Engineer: The target is UPF0102 protein B0D78_09550 from Pyramidobacter, with this sequence: MGRLLKPARPAKDTESGILTQAERAFFLAKQRAAVGRWAEELAAAFLQARGLKILERNVRERFSELDLIALEGNVLVFVEVRCRRKNPVMSAQDSIGPLKWKRLVRGAELYTLRRRWRGEWRMDLVSVDVDHERWHLRWLRYLEMEGADDRGC

The starting minibinder is: RRRRRRRRGRRGEEETVIIDFDKEIREELERLMFALFETGDDEELTKAMFGILKSELQKALREQRRR

This is the structural model for those sequences.
Amino acid sequence: MGRLLKPARPAKDTESGILTQAERAFFLAKQRAAVGRWAEELAAAFLQARGLKILERNVRERFSELDLIALEGNVLVFVEVRCRRKNPVMSAQDSIGPLKWKRLVRGAELYTLRRRWRGEWRMDLVSVDVDHERWHLRWLRYLEMEGADDRGC
Amino acid sequence: RRRRRRRRGRRGEEETVIIDFDKEIREELERLMFALFETGDDEELTKAMFGILKSELQKALREQRRR
């Protein structure tokens, strides 16, 4: 019994194109979910390469879900991971709204209380911006949005 | 007090790494992606994909340091 080799991928560009709009939407949704998992793994690998130790992932707190929790020296780092199509108009940090920000901060505070963390902590952002075959990984350290509600952000 | 610990007096610092997949790597990633869609959530295919992505990230980081 020979091994059945699958075709490289479905043909798409001719009259033999077989995807309906519903099938295309389903296919794209599956791709988006997979890319999100890849973005988190890529972010974790990047932070480890920068010397951080990944402590936990996808931690659900009462107020939010914390994507990555890491340690840099003696500083506890809460990392929000974003994966999106590269957008020349909007920066990655602009995609985090004030309500989402407040929930993230509260989740981090709850985590520090429950783990009895007594040291310093901060918030970071890792954005994976996808532009065709090129991925831009951006790491924003010391993400602060408090100035956004008061100091002209 | 919690706010002061979180606020370390640092403004946001940004680092960007660009991962530019050459044609051979792009084609392999594409093949793995389609295989993953056809077989579902296959752990070995997912692990292979992560391996390639991590290797390309490490190459990009090394090239960035040498500049």
């Amino acid at each position: 019994m020979g091994r059945l080799l699958k075709p490289a991928r479905p043909a798409k560009d001719t009259e033999s194109g077989i995807l309906t709009q519903a099938e295309r939407a389903f296919f794209l949704a599956k791709q988006r979910a997979a890319v999100g998992r890849w973005a988190e793994e890529l972010a974790a690998a990047f932070l480890q390469a920068r010397g951080l130790k990944i402590l936990e992932r996808n931690v659900r707190e009462r107020f939010s879900e914390l994507d990555l929790i890491a340690l840099e020296g003696n500083v506890l780092v809460f990392v929000e991971v974003r994966c999106r199509r590269k957008n020349p108009v909007m920066s990655a940090q602009d995609s985090i709204g004030p309500l989402k920000w407040k929930r993230l901060v509260r989740g981090a505070e709850l985590y520090t209380l429950r783990r009895r963390w007594r040291g310093e902590w901060r918030m970071d952002l890792v954005s994976v911006d996808v532009d065709h075959e090129r991925w831009h990984l951006r790491w924003l350290r010391y993400l602060e949005m408090e100035g956004a509600d008061d100091r002209g952000c | 007090r919690r706010r002061r610990r979180r606020r370390r007096g640092r403004r946001g610092e940004e680092e960007t790494v660009i991962i530019d997949f050459d044609k051979e790597i792009r084609e392999e990633l594409e093949r793995l992606m389609f295989a993953l869609f056809e077989t579902g959530d296959d752990e070995e295919l997912t692990k292979a994909m992560f391996g390639i992505l991590k290797s390309e990230l490490q190459k990009a980081l090394r090239e960035q340091r040498r500049r």

Analyst: Every structure and binding outcome discussed here is computed, not measured.

Engineer: What does R7->E do to the binder?

Analyst: The mutant is level with the starting design in silico. This loop position only grazes the target's E144 with either side chain, which may be why reversing its charge matters so little. The substitution is not kept.

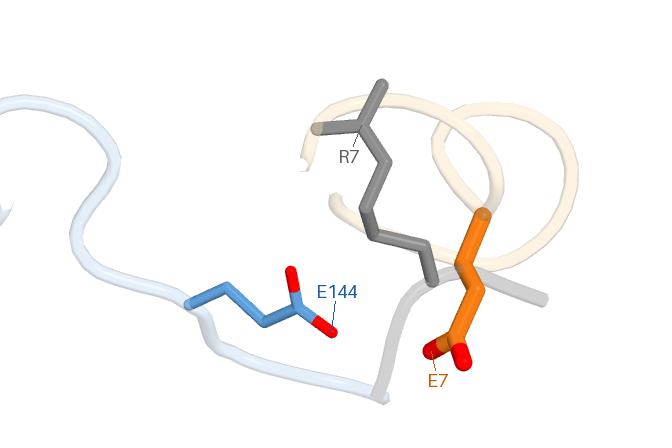
R7->E near E144, with the old binder laid onto the new pose, the old side chain gray, the new one orange and target residues blue. Each close-up shows one of several predicted models, with close polar atoms joined by dashes; the text follows the consensus of the predictions, so the two can differ.

Engineer: How about T16->I + F50->I?

Analyst: The modelled interface improves, and this mutant becomes the parent, the design that further substitutions build on. In the binder's strand, I16 rests against the target's R138 as threonine did, and isoleucine suits a strand well. In the second helix, I50 keeps phenylalanine's contacts with the target's W38 and E41 but no longer reaches R37. A smaller hydrophobic group may fit there more easily, though neither substitution can be credited alone.

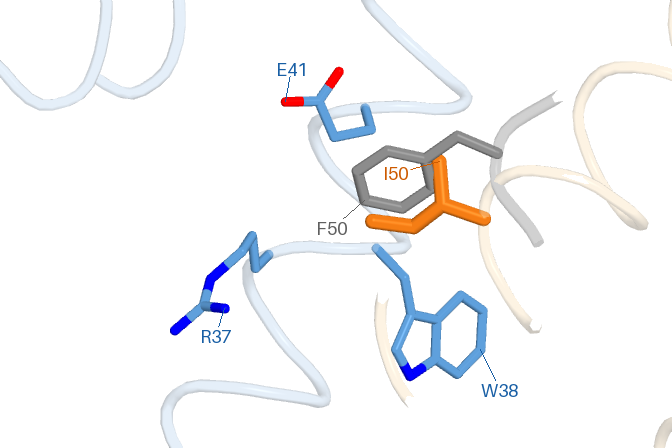
F50->I beside the target's R37, W38 and E41.

Engineer: And R26->G + I52->D + Q64->V?

Analyst: That is predicted to weaken binding greatly, and the mutant has no reliable placement on the target. In the parent, R26 lies against the target's E133, Q64 hydrogen-bonds to the target's R50, and I52 makes no lasting contact. Valine cannot make that hydrogen bond, and glycine and aspartate could destabilize the binder's helices, but the causes cannot be separated.

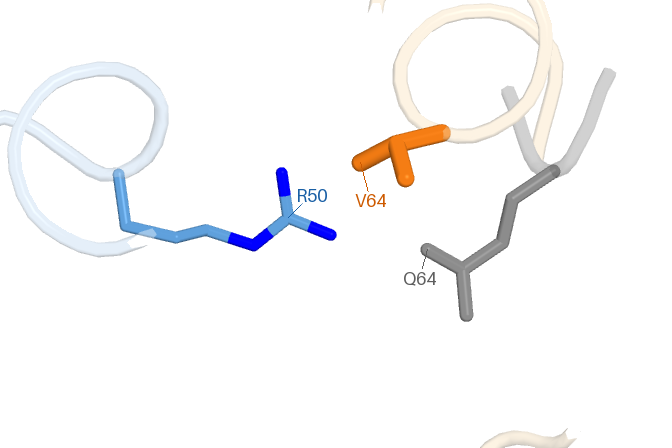
Q64->V near the target's R50, with the mutant laid onto the parent's pose.

Engineer: What happens with D20->V?

Analyst: The score hardly moves, so the parent stays. D20, in the strand, packs against the target's R134 and forms a salt bridge with it, whereas valine merely brushes E133 and R134. Salt bridges elsewhere come and go, possibly offsetting the loss.

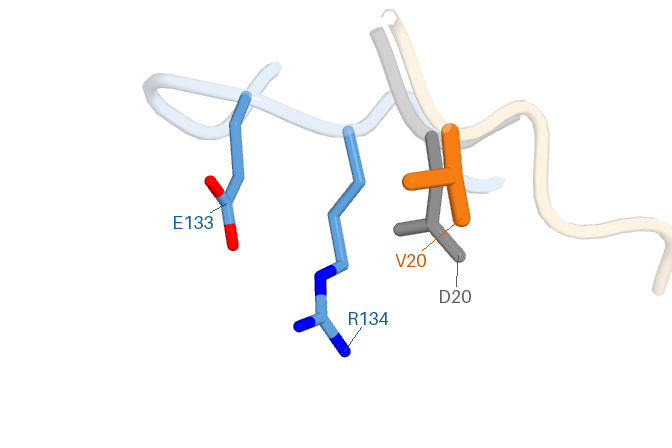
D20->V beside the target's E133 and R134.

Engineer: What about V17->L, in the same strand?

Analyst: It outperforms the parent in silico and is carried forward. Leucine preserves the backbone hydrogen bond to the target's L137 and the packing against F46, and now packs against L137 too. The longer side chain probably fills this hydrophobic patch better. Next door, the binder's I16 gains contact with the target's H136.

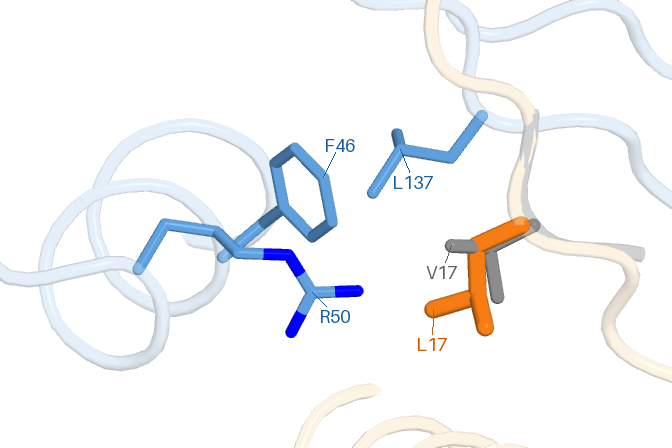
V17->L among the target's F46, R50 and L137.

Engineer: How does R7->G fare?

Analyst: It is expected neither to help nor to hurt, and is not adopted. In this parent, R7 lies against the target's E120 and Y142, with a salt bridge to E120 and a backbone hydrogen bond to W121. Glycine holds none of these steadily, which suggests that these loop contacts contribute little.

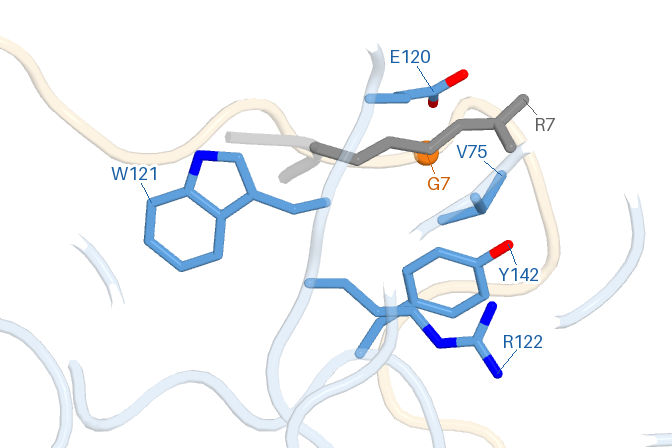
R7->G near the target's E120, W121 and Y142.

Engineer: And M49->Q, in the second helix?

Analyst: The mutant is inferior by the score. Methionine packs against the target's W38, and glutamine does so too while adding a hydrogen bond. That bond may not repay the cost of taking a polar amide out of water and placing it against an aromatic ring. The binder's D41 and E43 also lose their salt bridges to the target's R37.

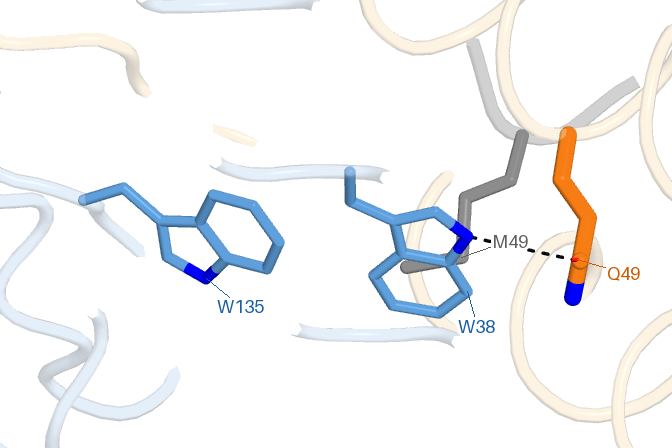
M49->Q beside the target's W38 and W135.

Engineer: What does D20->V + E30->A give?

Analyst: Predicted binding is essentially unchanged, and the parent stands. Valine again gives up the salt bridge to the target's R134. E30, in the first helix, only skims the target's H132, while alanine there contacts I18 instead. Neither acidic side chain appears essential.

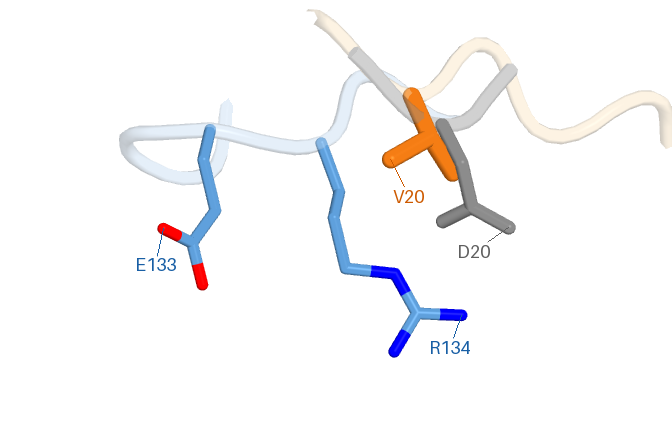
D20->V with the target's E133 and R134.

Engineer: Consider R7->V + L17->Y + I50->R.

Analyst: The modelled interface deteriorates sharply. V7 loses the salt bridge to the target's E120 but keeps the other contacts. Y17 stays against the target's F46 and hydrogen-bonds to its R50, yet loses the packing against L137. The binder's new R50 trades packing against the target's W38 and E41 for a salt bridge to E41. Since position 7 tolerates even glycine, the lost hydrophobic fit at 17 or 50 is the likelier cause.

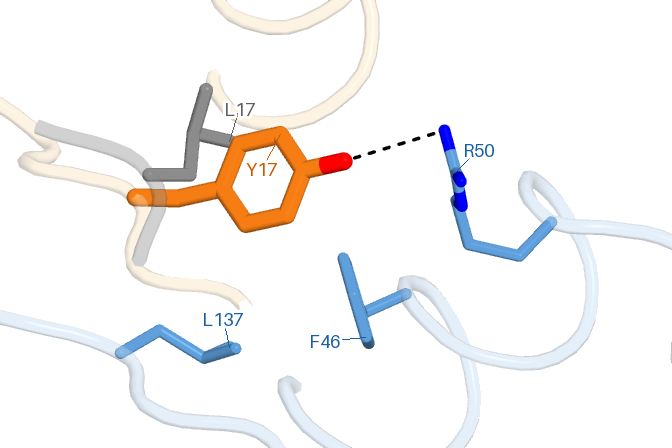
L17->Y among the target's F46, R50 and L137.

Engineer: What about D20->V + K54->L?

Analyst: This mutant ties with the parent in silico and is set aside. V20 lacks the R134 salt bridge, as before. In the second helix, K54 pairs with the target's E41 and rests on A45, whereas leucine packs against L42. The binder's L61 also reaches the target's A49, so new hydrophobic contact may balance the lost charge pairs.

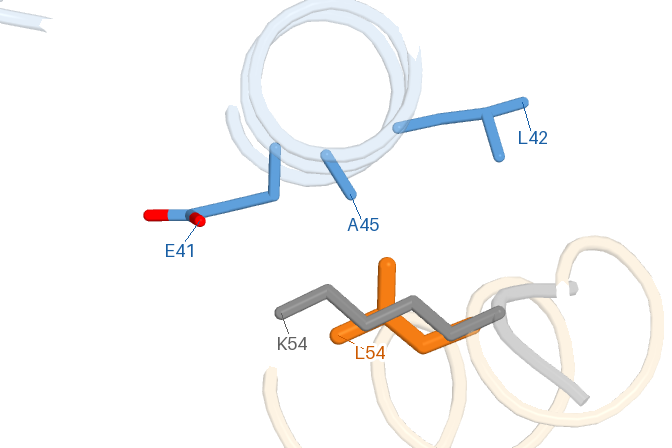
K54->L near the target's E41, L42 and A45.

Engineer: And I18->T?

Analyst: No real change in binding is predicted, so I18 stays. Both side chains lie against the target's R134 and H136, and threonine adds a hydrogen bond to H136. Both are beta-branched and suit a strand, and these polar neighbours seem to accept either.

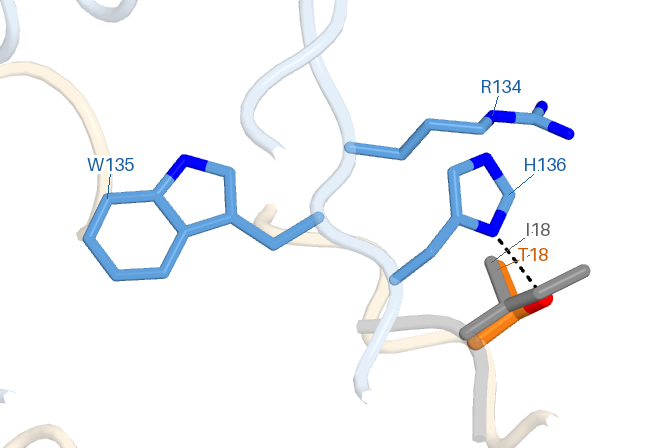
I18->T beside the target's R134, W135 and H136.

Engineer: How does F21->I + M49->Q do?

Analyst: It underperforms the parent in silico. In the loop after the strand, I21 retains phenylalanine's backbone hydrogen bond to the target's E133 and its packing against W135. Q49 again hydrogen-bonds to the target's W38, while the binder's I50 loses contact with that ring. M49->Q is unfavorable alone, so this mutant says little about position 21.

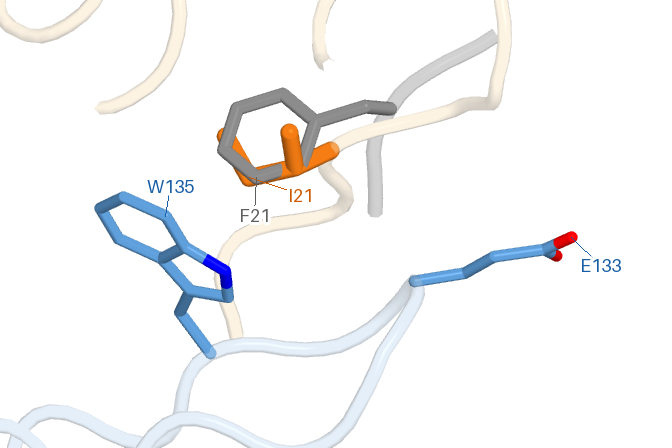
F21->I, from the double mutant, beside the target's E133 and W135.

Engineer: Then what does F21->I do alone?

Analyst: It is expected to hurt badly. The contacts with the target's E133 and W135 persist, so they do not explain the size of the drop, although a flat ring may cover tryptophan better than a branched chain. Elsewhere, a few binder contacts vanish, including K54 with the target's A45. The double mutant's milder decline is unexplained, and warns against simply adding effects together.

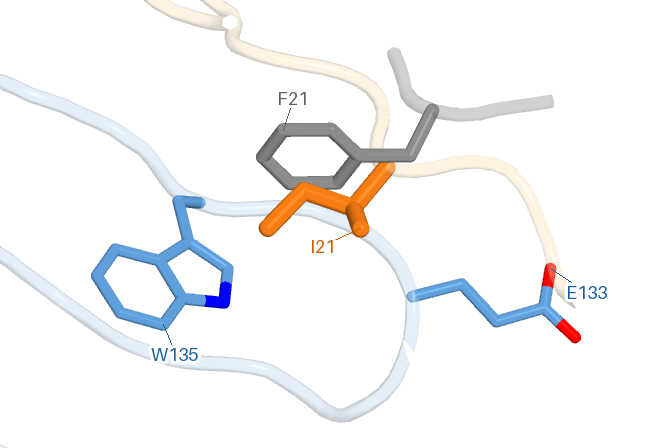
F21->I on its own, beside the target's E133 and W135.

Engineer: What comes of R8->F + E14->K + R26->A?

Analyst: The mutant is superior by the score and becomes the parent. F8, in the loop, makes only glancing contact with the target's Y142 and E144, much as arginine did with E144. In the strand, K14 still packs against L140 but switches its salt bridge from R138 to D94, despite the nearby positive charge of R138. A26 touches both H132 and E133, where arginine in the parent touched only H132.

The binder's L29 also gains contact with the target's W135, and F21 with E133. The small alanine may let the first helix settle closer, but the gain belongs to the three substitutions together.

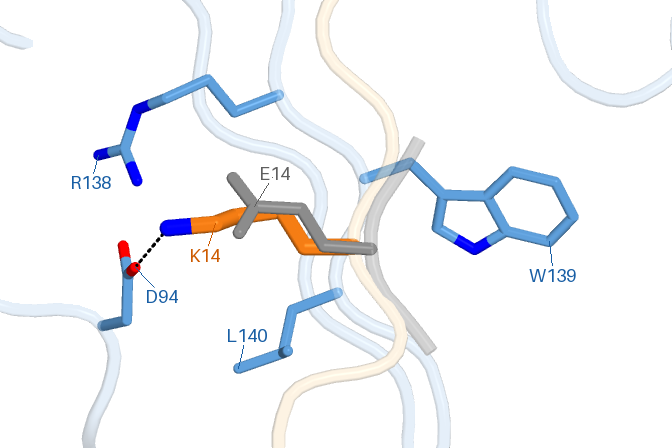
E14->K among the target's D94, R138, W139 and L140.

Engineer: And R5->A + L17->S + D20->Q?

Analyst: Binding is predicted to be far weaker, and no dependable pose emerges. In the parent, R5 makes a backbone hydrogen bond to the target's W121, L17 packs against F46 and hydrogen-bonds to L137, and D20 pairs with R134. Alanine could still make a backbone bond, and position 20 tolerates valine. That leaves the small, polar serine at 17 as the main suspect, though it is not isolated.

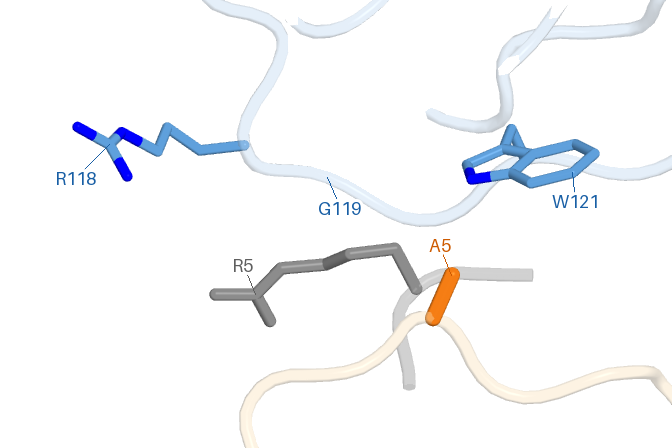
R5->A near the target's R118, G119 and W121, with the mutant laid onto the parent's pose.

Engineer: What about G12->Y + L36->E?

Analyst: The modelled interface gets worse. In the loop, G12 grazes the target's L140, while tyrosine packs against Y142. In the first helix, L36 scarcely meets the target's W38, while glutamate packs against it and forms a salt bridge to R37. The binder shifts, however, and its I16, L29 and T46 lose contact with H136, W135 and R37, respectively. Those losses may outweigh the additions.

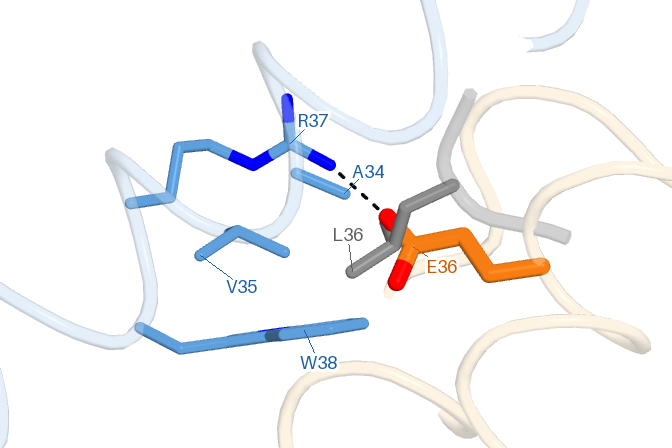
L36->E near the target's A34, R37 and W38.

Engineer: How does L36->Y compare with the parent?

Analyst: It underperforms in silico. Tyrosine packs against the target's A34 and hydrogen-bonds to R37, but the pose moves again and the same L29 and T46 contacts disappear. Both replacements reach for R37, so leucine may be preferable because it leaves the helices seated as they are.

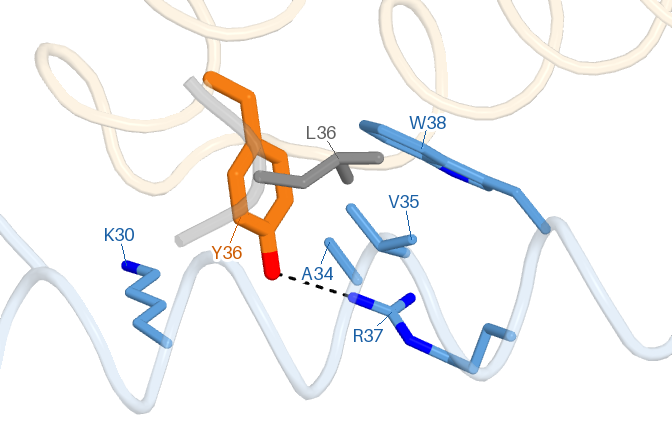
L36->Y near the target's K30, A34, R37 and W38.

Engineer: Which design is best overall?

Analyst: The one carrying R8->F + E14->K + T16->I + V17->L + R26->A + F50->I. It far outperforms the starting design in silico, and its interface is confidently predicted.

Its sequence is: RRRRRRRFGRRGEKEILIIDFDKEIAEELERLMFALFETGDDEELTKAMIGILKSELQKALREQRRR

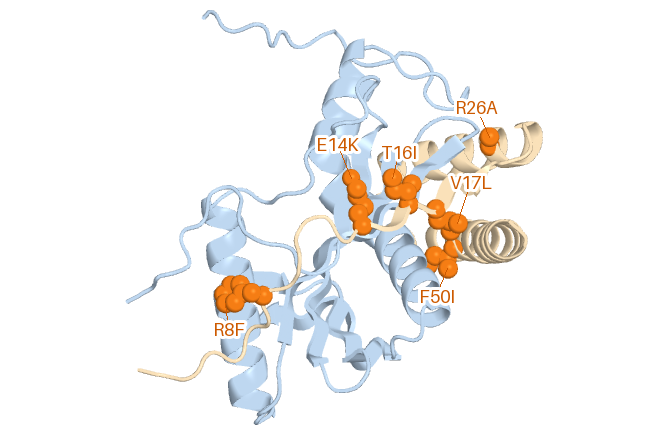
The final complex, with the target pale blue, the binder pale orange and the side chains that differ from the start as orange spheres.

Engineer: So what does this target want from a binder?

Analyst: The predictions favor a strand and its flanking loops that pair through backbone hydrogen bonds at binder positions 13, 15, 17, 19 and 21 with the target's R141, W139, L137, W135 and E133. Beside this, they favor hydrophobic cover for the target's aromatic residues: leucine at 17 against F46, phenylalanine at 21 against W135, and methionine at 49 against W38. The binder's I50, L53 and L57 extend that cover across W38, L42 and F46. I16 and I50 are supported only as a pair, and F8, K14 and A26 only as a group.

Positions 7, 18, 20, 30 and 54 look tolerant of the changes tried, and added hydrogen bonds or salt bridges are no guarantee of a better predicted outcome. The predictions argue against isoleucine at 21, glutamine at 49 and replacements at 36 that shift the pose. Less certainly, since the evidence comes from combined substitutions, they also argue against polar or charged side chains at 17 and 50, and against glycine or aspartate within the helices at 26 and 52.